User: One tyrosine on a strand of pyrimidine/purine nucleoside phosphorylase from Cellvibrio japonicus touches both chains of a designed antibody Fv. What does the interface around it look like?

Target: MFKVNEYFDGAVKSIAFQTETLPATVGVMAKGSYEFGTSQKEYMTVVSGSLTVVLPGSDKAETFTQGQTFIVEANQRFNVTADVESSYLCCYE

Starting antibody: VH: QVQLQQSGPRLVRPSQTLSLTCAISGDSISGSLYWWSWIRQSPSRGLEWLGRTGNFILVFNDYAVSVKSRITVNPDTSRNQFTLQLNSVTPEDTALYYCAREDFSGFALDIWGQGTLVTVSS VL: QSALTQPASVSGSPGQSITISCTGTSSDIGRYNYVSWYQQHPDKAPKVLLYEVSKRPSGVSSRFSGSKSGNTASLTISGLQAEDQADYHCSSFGSGSQLVFGGGTKLTVL

Predicted complex (target, then binder):
């Protein structure tokens, strides 16, 4: 029915679904630090918690909380720290 | 065809709350992946984005740093509208206020309301 | 601070091309490719001309084009016409999930 993705030995899990316009995932991250790679452009909106992110081309960490969005272009790598157990909506394009 | 129709008082006294409403027709506030935003315009500041709301998993709100301590933007799904409340206004909040639809993926303000001139004075 | 810088005014003659600049920082224009341009005639709401730096919505003339280099975005209007006389505003999505605007540019067609 729905696809479930697991990463980092189960510390990050997401469920894929289709919005009216873009494919998306809703995911959860345990407290911790992760490096992700992108194959598509990603619009990341924080649903709950706090994500501290070092985006491609930036030398500074930024912290995002509920309702805030950051974008990562396709074919990039970036670092995410979930400061607490967190959840997100990611739309792909 | 999507349209945004604004309503609310045009005169507000200092220290009071400025409240405006934006009614949506031709689209649903909870049925589309869009942000719904408030912007204001004054001669001294030009266009200034105030904040956005979205209702697509739960209610999301995101506000301009300059007004974050005083602003609330809320969806009203039963009336298909969204509101602006700006607390503790001063004469510097005098401006032409717009609501707009903001594209989720491009952050473009592609549909605007008609504008409401709000004067803050005694 | 994070406000984008535009020239206060520009002018051109019918048939000419003009360019309006919009300069920001690495926190906005330099951060992402989410620059939009709006045309505003007197007593009217702004109307989107371009989004994502260079994309045109349906119904917007191909005389309007956009580009970006580093922290500076540009709107170019070719084949200038009298009805292009208006105010032009740029915006950028940036850090902290903020949307910021330029100060606006008044275009006069002489």
């Amino acid at each position: 029915m729905f696809k479930v993705n697991e990463y980092f030995d189960g510390a990050v899990k997401s469920i894929a679904f289709q919005t009216e316009t873009l494919p998306a995932t809703v995911g959860v991250m345990a407290k911790g630090s992760y490096e992700f790679g992108t194959s598509q452009k990603e619009y990341m909106t924080v649903v709950s918690g706090s994500l501290t992110v070092v985006l491609p081309g930036s030398d500074k960490a930024e912290t995002f909380t509920q309702g805030q969005t950051f974008i990562v272009e396709a074919n990039q790598r970036f670092n995410v720290t979930a400061d607490v157990e967190s959840s997100y909506l990611c739309c792909y394009e | 065809q999507v349209q945004l129709q604004q309503s609310g008082p045009r005169l507000v006294r200092p220290s009071q709350t400025l409240s405006l409403t934006c009614a949506i027709s031709g689209d649903s506030i909870s049925g589309s992946l869009y942000w719904w935003s408030w912007i204001r315009q004054s001669p001294s500041r030009g266009l200034e984005w105030l904040g956005r709301t979205g209702n697509f998993i739960l209610v999301f709100n995101d506000y301009a740093v300059s007004v974050k301590s005083r602003i609330t933007v809320n969806p009203d799904t039963s009336r298909n509208q969204f509101t602006l409340q700006l607390n503790s206004v001063t004469p510097e909040d005098t401006a032409l206020y717009y609501c707009a639809r903001e594209d989720f993926s491009g952050f473009a303000l592609d549909i605007w309301g008609q504008g409401t001139l709000v004067t803050v004075s005694s | 601070q994070s406000a984008l810088t535009q020239p206060a005014s520009v002018s051109g003659s019918p048939g000419q091309s003009i360019t309006i600049s919009c300069t920001g920082t690495s926190s906005d224009i330099g951060r992402y490719n989410y620059v939009s341009w709006y045309q505003q005639h007197p007593d009217k709401a702004p109307k989107v001309l371009l989004y994502e730096v260079s994309k045109r919505p349906s119904g917007v003339s191909s005389r309007f084009s956009g580009s970006k280099s580093g922290n500076t975005a540009s709107l170019t209007i070719s084949g200038l016409q009298a009805e292009d006389q208006a105010d032009y505003h740029c915006s950028s999505f940036g850090s902290g999930s903020q949307l910021v605007f330029g100060g606006g540019t008044k275009l006069t067609v002489l």

Reply: All structures and binding outcomes here are computed, not measured. H: and L: mark the antibody's heavy and light chains, unprefixed residues are the target's, and numbering is sequential along each chain.

That tyrosine, Tyr43, meets H:Ser105, H:Phe107 and L:Tyr34. Nearby, antibody aromatics gather around Ile71, while CDR-H2 covers Thr45, Val47 and Leu89. Each variant is built on and compared with the baseline, the best design so far.

User: Is H:F104W a gain, a loss or neutral for binding?

Reply: A predicted loss. H:Phe104 in CDR-H3 rests against Cys91, but with tryptophan the antibody cannot be placed reliably. The larger ring may not fit, though there are no dependable contacts to confirm that.

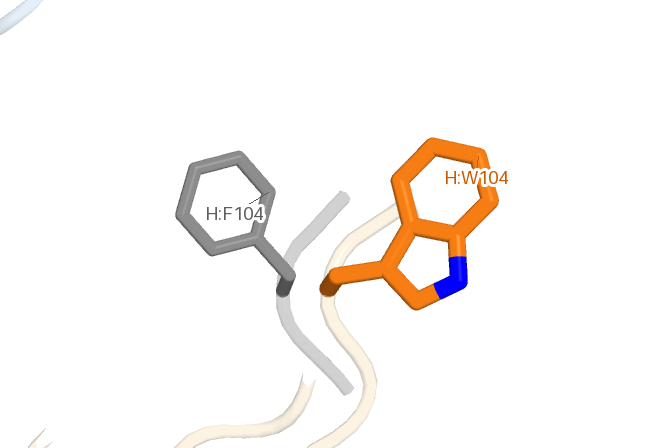
H:F104W, with the old binder laid onto the new pose, has the old side chain in gray and the new in orange; target residues, blue in close-ups, are too distant to appear. Here and below, any dashes link polar atoms that lie close in one sampled model; the text goes by what most predictions agree on, which may be fewer bonds.

User: Is H:L58F a stronger or weaker binder than the baseline?

Reply: Far stronger, by prediction, and it becomes the baseline. H:Leu58 in CDR-H2 touches Val47, whereas phenylalanine reaches both Val47 and Val26. Its broad ring probably covers this hydrophobic strand surface more fully. Elsewhere, H:Leu33 shifts from Thr19 to Leu22 and Cys91, and H:Ile57 from Leu89 to Phe17.

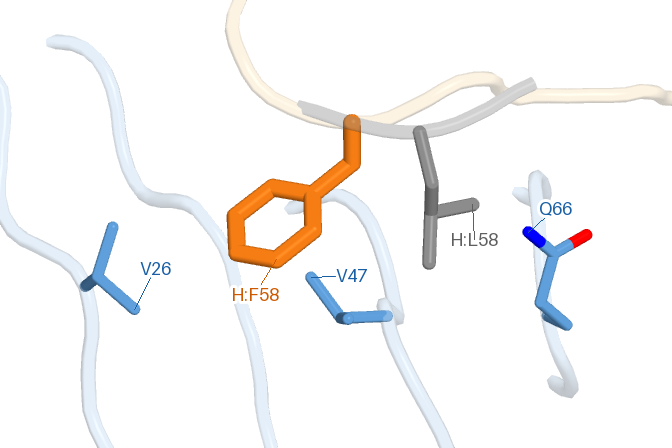
H:L58F is shown with Val26, Val47 and Gln66.

User: Does H:N55V/H:S105K make the association less stable?

Reply: No, modelled stability is about the same, so the baseline stays. Neither asparagine nor valine at H:55 in CDR-H2 makes a lasting target contact. In CDR-H3, lysine keeps serine's packing and backbone hydrogen bond with Tyr43 and adds Leu22, while H:Leu33 loses Cys91.

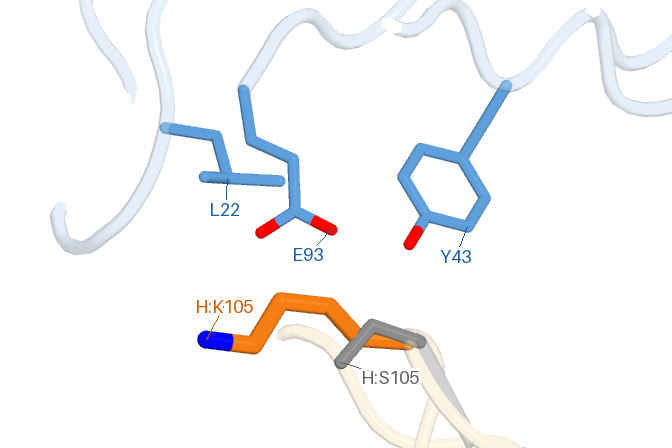
H:S105K is shown with Leu22, Tyr43 and Glu93.

User: How would you label L:S95R: gain, loss or neutral?

Reply: Neutral in the predictions, and it is not kept. The CDR-L3 serine only grazes Glu62, and arginine ends up near the likewise positive Lys60. H:Asn61 gains a backbone hydrogen bond to Gln66, but H:Leu33 leaves Cys91 and L:Tyr32 loses its bond to the Ile71 backbone.

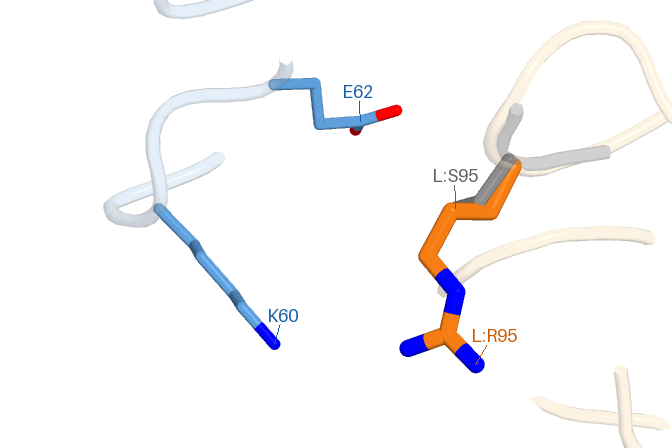
L:S95R is shown with Lys60 and Glu62.

User: Does H:I57G/H:F60L/H:S105K bind more strongly or more weakly?

Reply: More weakly, as computed. Glycine gives up H:Ile57's contact with Phe17. H:Phe60 in CDR-H2 spans Thr45, Val47, Gly67 and Leu89, of which leucine keeps only Val47, and H:Val59 loses its backbone bond to Gln66. Lysine retains Tyr43 and adds Leu22 and a salt bridge to Glu93. Thinner CDR-H2 packing may outweigh those additions, but no change is isolated.

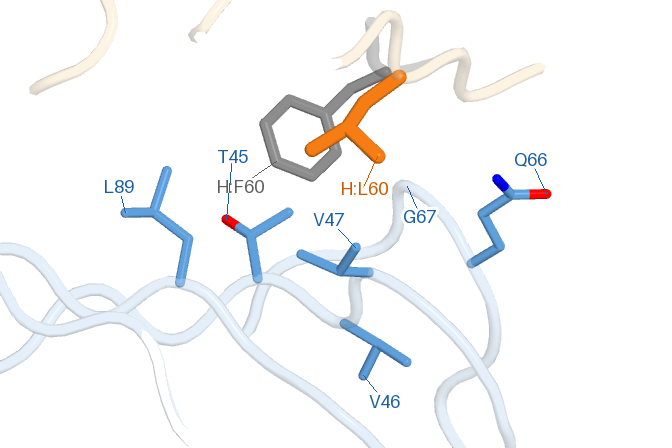
H:F60L is shown with Thr45, Val47, Gly67 and Leu89.

User: Is the complex less stable with H:F60L/H:D103V/L:S95R?

Reply: No, it is predicted to be more stable, and all three changes enter the baseline. Where serine skims Glu62, L:Arg95 now lies against it and forms a salt bridge. H:Leu60 keeps Val47 and Gly67, trading Thr45 and Leu89 for Gln66. At H:103 in CDR-H3, valine removes a negative charge, though neither residue steadily touches the target.

H:Phe107 gains contact with Tyr43, while H:Phe58 loses Val26 and backbone bonds to Gln66 and Glu62 disappear. The salt bridge may help, but L:S95R alone is neutral, so the credit belongs to the combination.

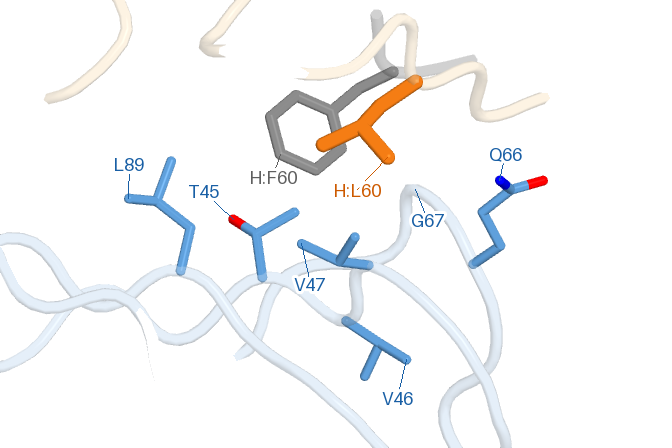
H:F60L is shown with Thr45, Val47, Gln66, Gly67 and Leu89.

User: Gain, loss or neutral for H:N61M/L:R31H?

Reply: A slight predicted gain, and both changes carry forward. In CDR-L1, histidine replaces arginine's salt bridge to Glu62 with a hydrogen bond. Methionine in CDR-H2, like asparagine, only brushes Gln66 and Gly67. H:Phe58 recovers Val26, L:Tyr32 reaches Leu55 and the L:Gly96 backbone bonds to Glu62 again, while H:Leu60 loses Gln66. With L:Arg95 already at Glu62, a second arginine may be unnecessary, although either change could be responsible.

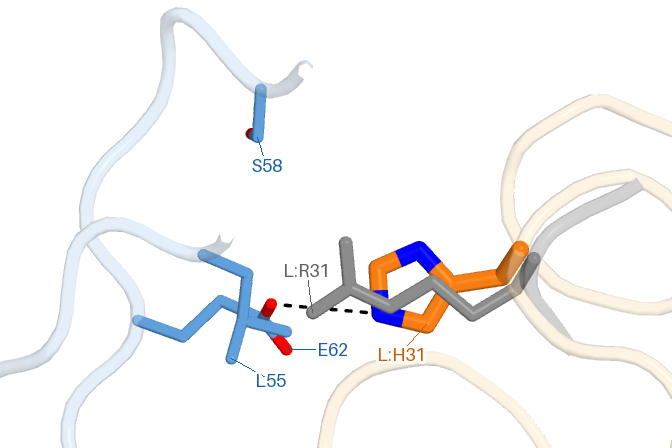
L:R31H is shown with Leu55, Ser58 and Glu62.

User: Is H:M61N/H:E102L/H:S105K stronger or weaker than this baseline?

Reply: It is expected to be weaker. H:61 remains peripheral, and H:102 in CDR-H3 has no persistent target contact as glutamate or leucine. Lysine exchanges serine's Tyr43 contact for a salt bridge to Glu93. H:Leu33 moves from Leu22 and Cys91 to Thr19, H:Tyr34 meets Thr21, H:Ile57 loses Phe17, and H:Asp27 approaches the similarly charged Glu20. Lost packing and repulsion could both contribute.

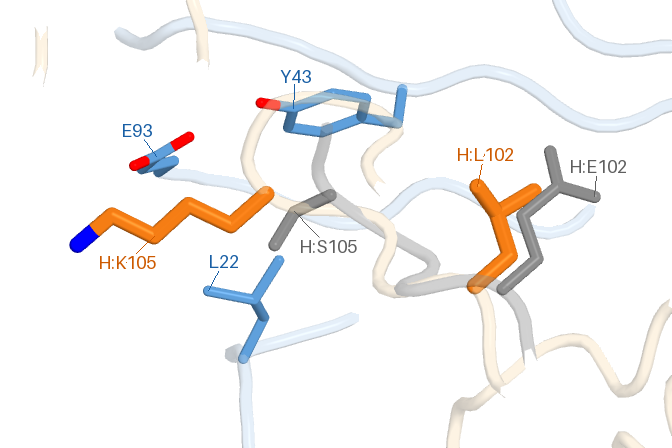
H:S105K and H:E102L are shown with Leu22, Tyr43 and Glu93.

User: Does H:S105K alone destabilize the association?

Reply: Yes, the modelled association becomes less stable. Lysine keeps Tyr43, reaches Leu22 and pairs with Glu93. However, L:Tyr34 stops packing against Tyr43, and H:Phe56 leaves Leu89. The salt bridge may not repay the cost of restraining a long, charged side chain and disturbing this baseline's packing.

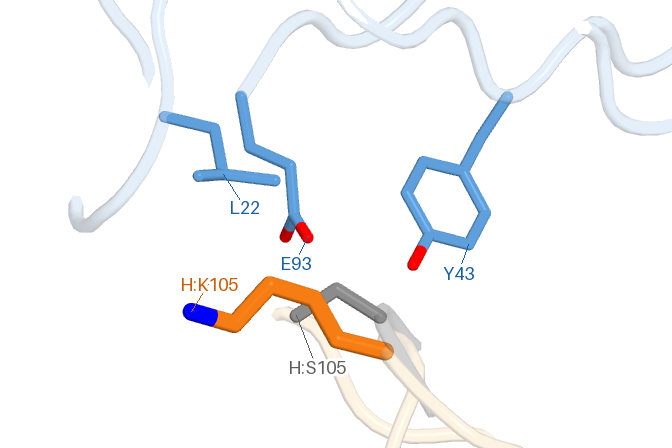
H:S105K is shown with Leu22, Tyr43 and Glu93.

User: Which label fits H:S105K/H:F107W/L:Y34D: gain, loss or neutral?

Reply: A large predicted loss. H:Phe107 in CDR-H3 lies against Tyr43 and Ile71, whereas tryptophan touches Thr69 instead. L:Tyr34 in CDR-L1 hydrogen-bonds to Lys41 and Tyr43 and packs against Tyr43 and Ile71. Aspartate forms a salt bridge to Lys41 and keeps the Tyr43 bond and Ile71 contact, but loses the Tyr43 packing and sits near negative Glu73.

H:Lys105 hardly reaches Tyr43 or Glu93, and H:Leu33 and H:Ile57 lose their former partners. Dismantling the aromatic cluster around Tyr43 is a plausible cause, though the blame cannot be divided.

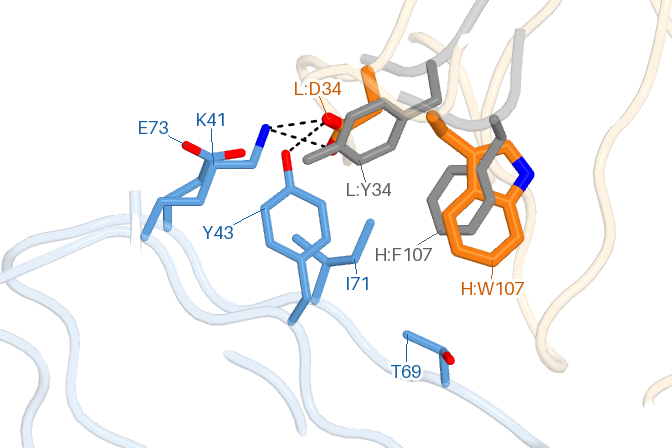
L:Y34D and H:F107W are shown with Lys41, Tyr43, Thr69, Ile71 and Glu73.

User: Would H:L60M/H:S105K/L:R95S be a stronger or weaker binder?

Reply: Weaker, according to the predictions. Methionine touches Thr45 where leucine touches Gly67, and lysine keeps Tyr43 while pairing with Glu93. L:Arg95 packs against Lys60 and Glu62, bonds to the Ala61 backbone and forms a salt bridge to Glu62. Serine offers just a hydrogen bond to Glu62, and L:His31 loses its own bond there.

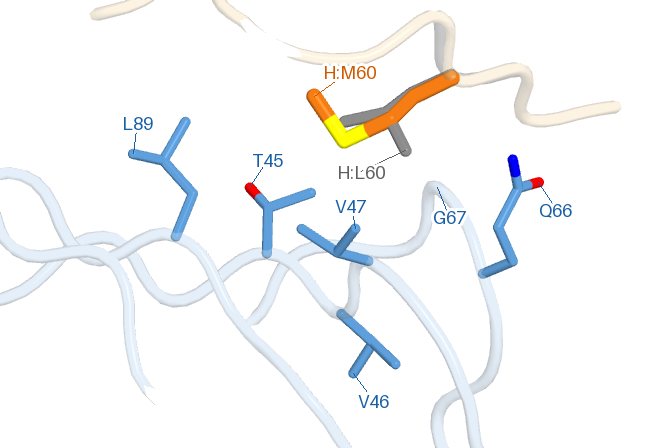
H:L60M is shown with Thr45, Val47, Gln66 and Gly67.

User: Does H:N55V/H:S105K/L:H31R make the complex less stable?

Reply: Yes, computed stability falls. H:55 still has no steady partner, and lysine adds Leu22 and Glu93 to the Tyr43 contact. L:Arg31 turns histidine's hydrogen bond with Glu62 into a salt bridge and touches Leu55. Meanwhile, L:Tyr32 loses Leu55, H:Phe107 loses Tyr43 and H:Leu33 loses Cys91. The added charge pairs apparently do not compensate for the lost packing.

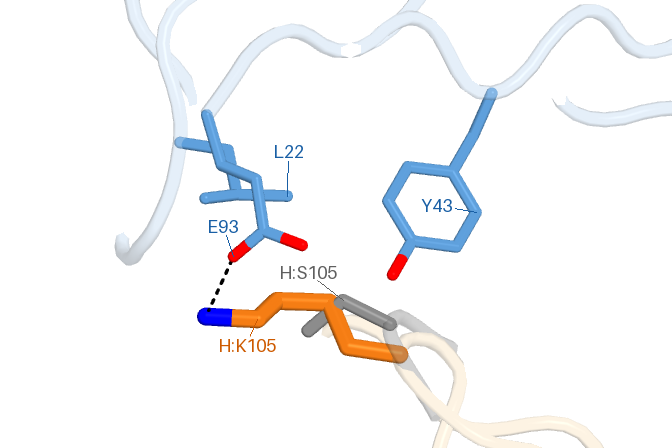
H:S105K is shown with Leu22, Tyr43 and Glu93.

User: Does H:S105K/L:R95S count as a gain, a loss or neutral?

Reply: Neutral, as modelled, so the baseline is unchanged. Lysine again keeps Tyr43 and adds Leu22 and the Glu93 salt bridge. Serine gives up arginine's network for a glancing contact with Glu62, and H:Ile57 gains Leu89. The contacts do not explain why this holds level when H:S105K alone loses. The weaker H:L60M/H:S105K/L:R95S differs only by methionine, which suggests that leucine suits H:60 better in this setting.

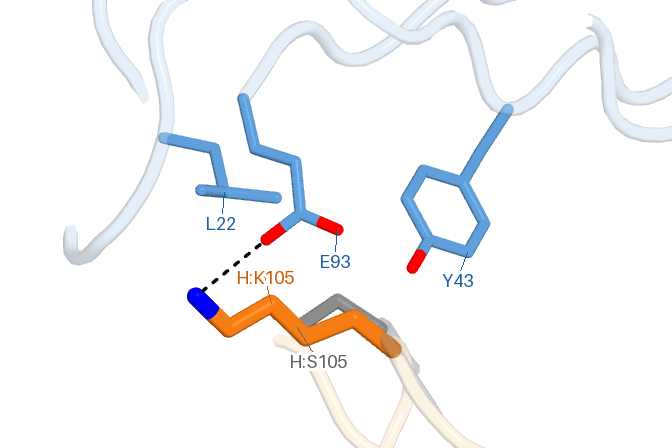
H:S105K is shown with Leu22, Tyr43 and Glu93.

User: Is binding stronger or weaker with H:I57V/H:S105K/L:H31R?

Reply: Slightly weaker, by prediction. Valine preserves isoleucine's Phe17 contact and adds Leu89. Lysine and arginine form salt bridges to Glu93 and Glu62 that serine and histidine lack. Again, though, H:Phe107 loses Tyr43, L:Tyr32 loses Leu55 and H:Leu33 loses Cys91, which may account for the small decline.

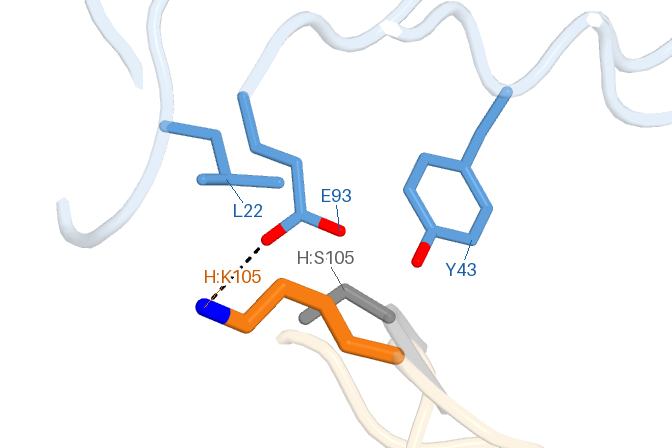
H:S105K is shown with Leu22, Tyr43 and Glu93.

User: Does H:I57Y/L:Y32L/L:Y34W leave the association less stable?

Reply: Yes, it is predicted to be far less stable, and no reliable binding arrangement emerges. In the baseline, H:Ile57 touches Phe17, L:Tyr32 in CDR-L1 covers Leu55 and Ile71 and bonds to the Ile71 backbone, and L:Tyr34 engages Lys41, Tyr43 and Ile71. Removing both light-chain hydroxyls while enlarging H:57 and L:34 may spoil the fit, but the individual effects are unknown.

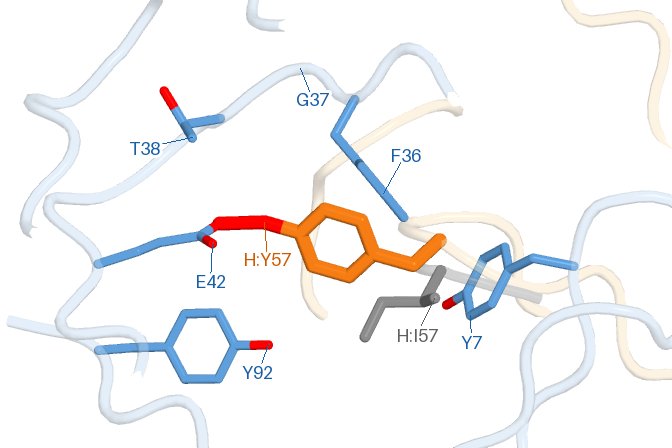
H:I57Y is shown with Tyr7, Phe36, Glu42 and Tyr92, with the old binder laid onto the new pose.

User: Which design is best overall?

Reply: The one carrying H:L58F/H:F60L/H:N61M/H:D103V/L:R31H/L:S95R. It is predicted to bind far better than the starting antibody, with a confidently modelled interface.

Final antibody: VH: QVQLQQSGPRLVRPSQTLSLTCAISGDSISGSLYWWSWIRQSPSRGLEWLGRTGNFIFVLMDYAVSVKSRITVNPDTSRNQFTLQLNSVTPEDTALYYCAREVFSGFALDIWGQGTLVTVSS VL: QSALTQPASVSGSPGQSITISCTGTSSDIGHYNYVSWYQQHPDKAPKVLLYEVSKRPSGVSSRFSGSKSGNTASLTISGLQAEDQADYHCSSFGRGSQLVFGGGTKLTVL

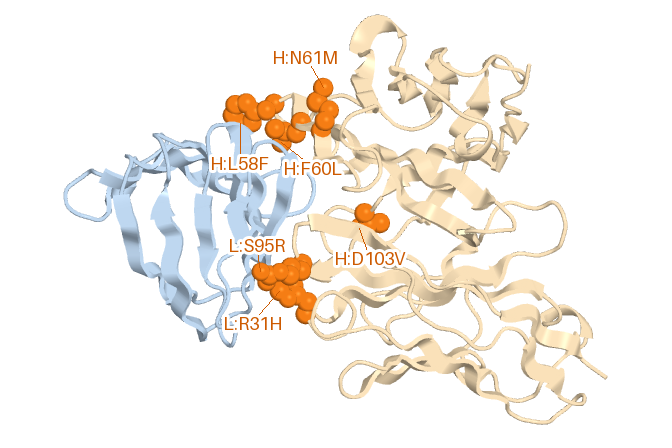
The whole final complex has the target in pale blue and the antibody in pale orange, with side chains that differ from the start as orange spheres.

User: What does this target want from a binder?

Reply: The predictions favor hydrophobic coverage of its strands. The clearest case is phenylalanine at H:58, over Val26 and Val47. Around it, the favored design has a branched aliphatic residue at H:57 against Phe17, phenylalanine at H:56 against Leu89, leucine at H:60 beside Gly67, and leucine at H:33 against Leu22 and Cys91.

They also favor keeping the aromatics around Tyr43 and Ile71: H:Phe104, H:Phe107, L:Phe93 and the hydrogen-bonding L:Tyr32 and L:Tyr34. Glu62 takes polar partners, L:His31 and L:Arg95, although their benefit appears only in combinations.

The predictions argue against tryptophan at H:104, against replacing several of those aromatics together, and against stripping down the CDR-H2 side chains. They favor a small serine at H:105 beside Tyr43, since no variant with lysine there improves on its baseline, even with a salt bridge to Glu93.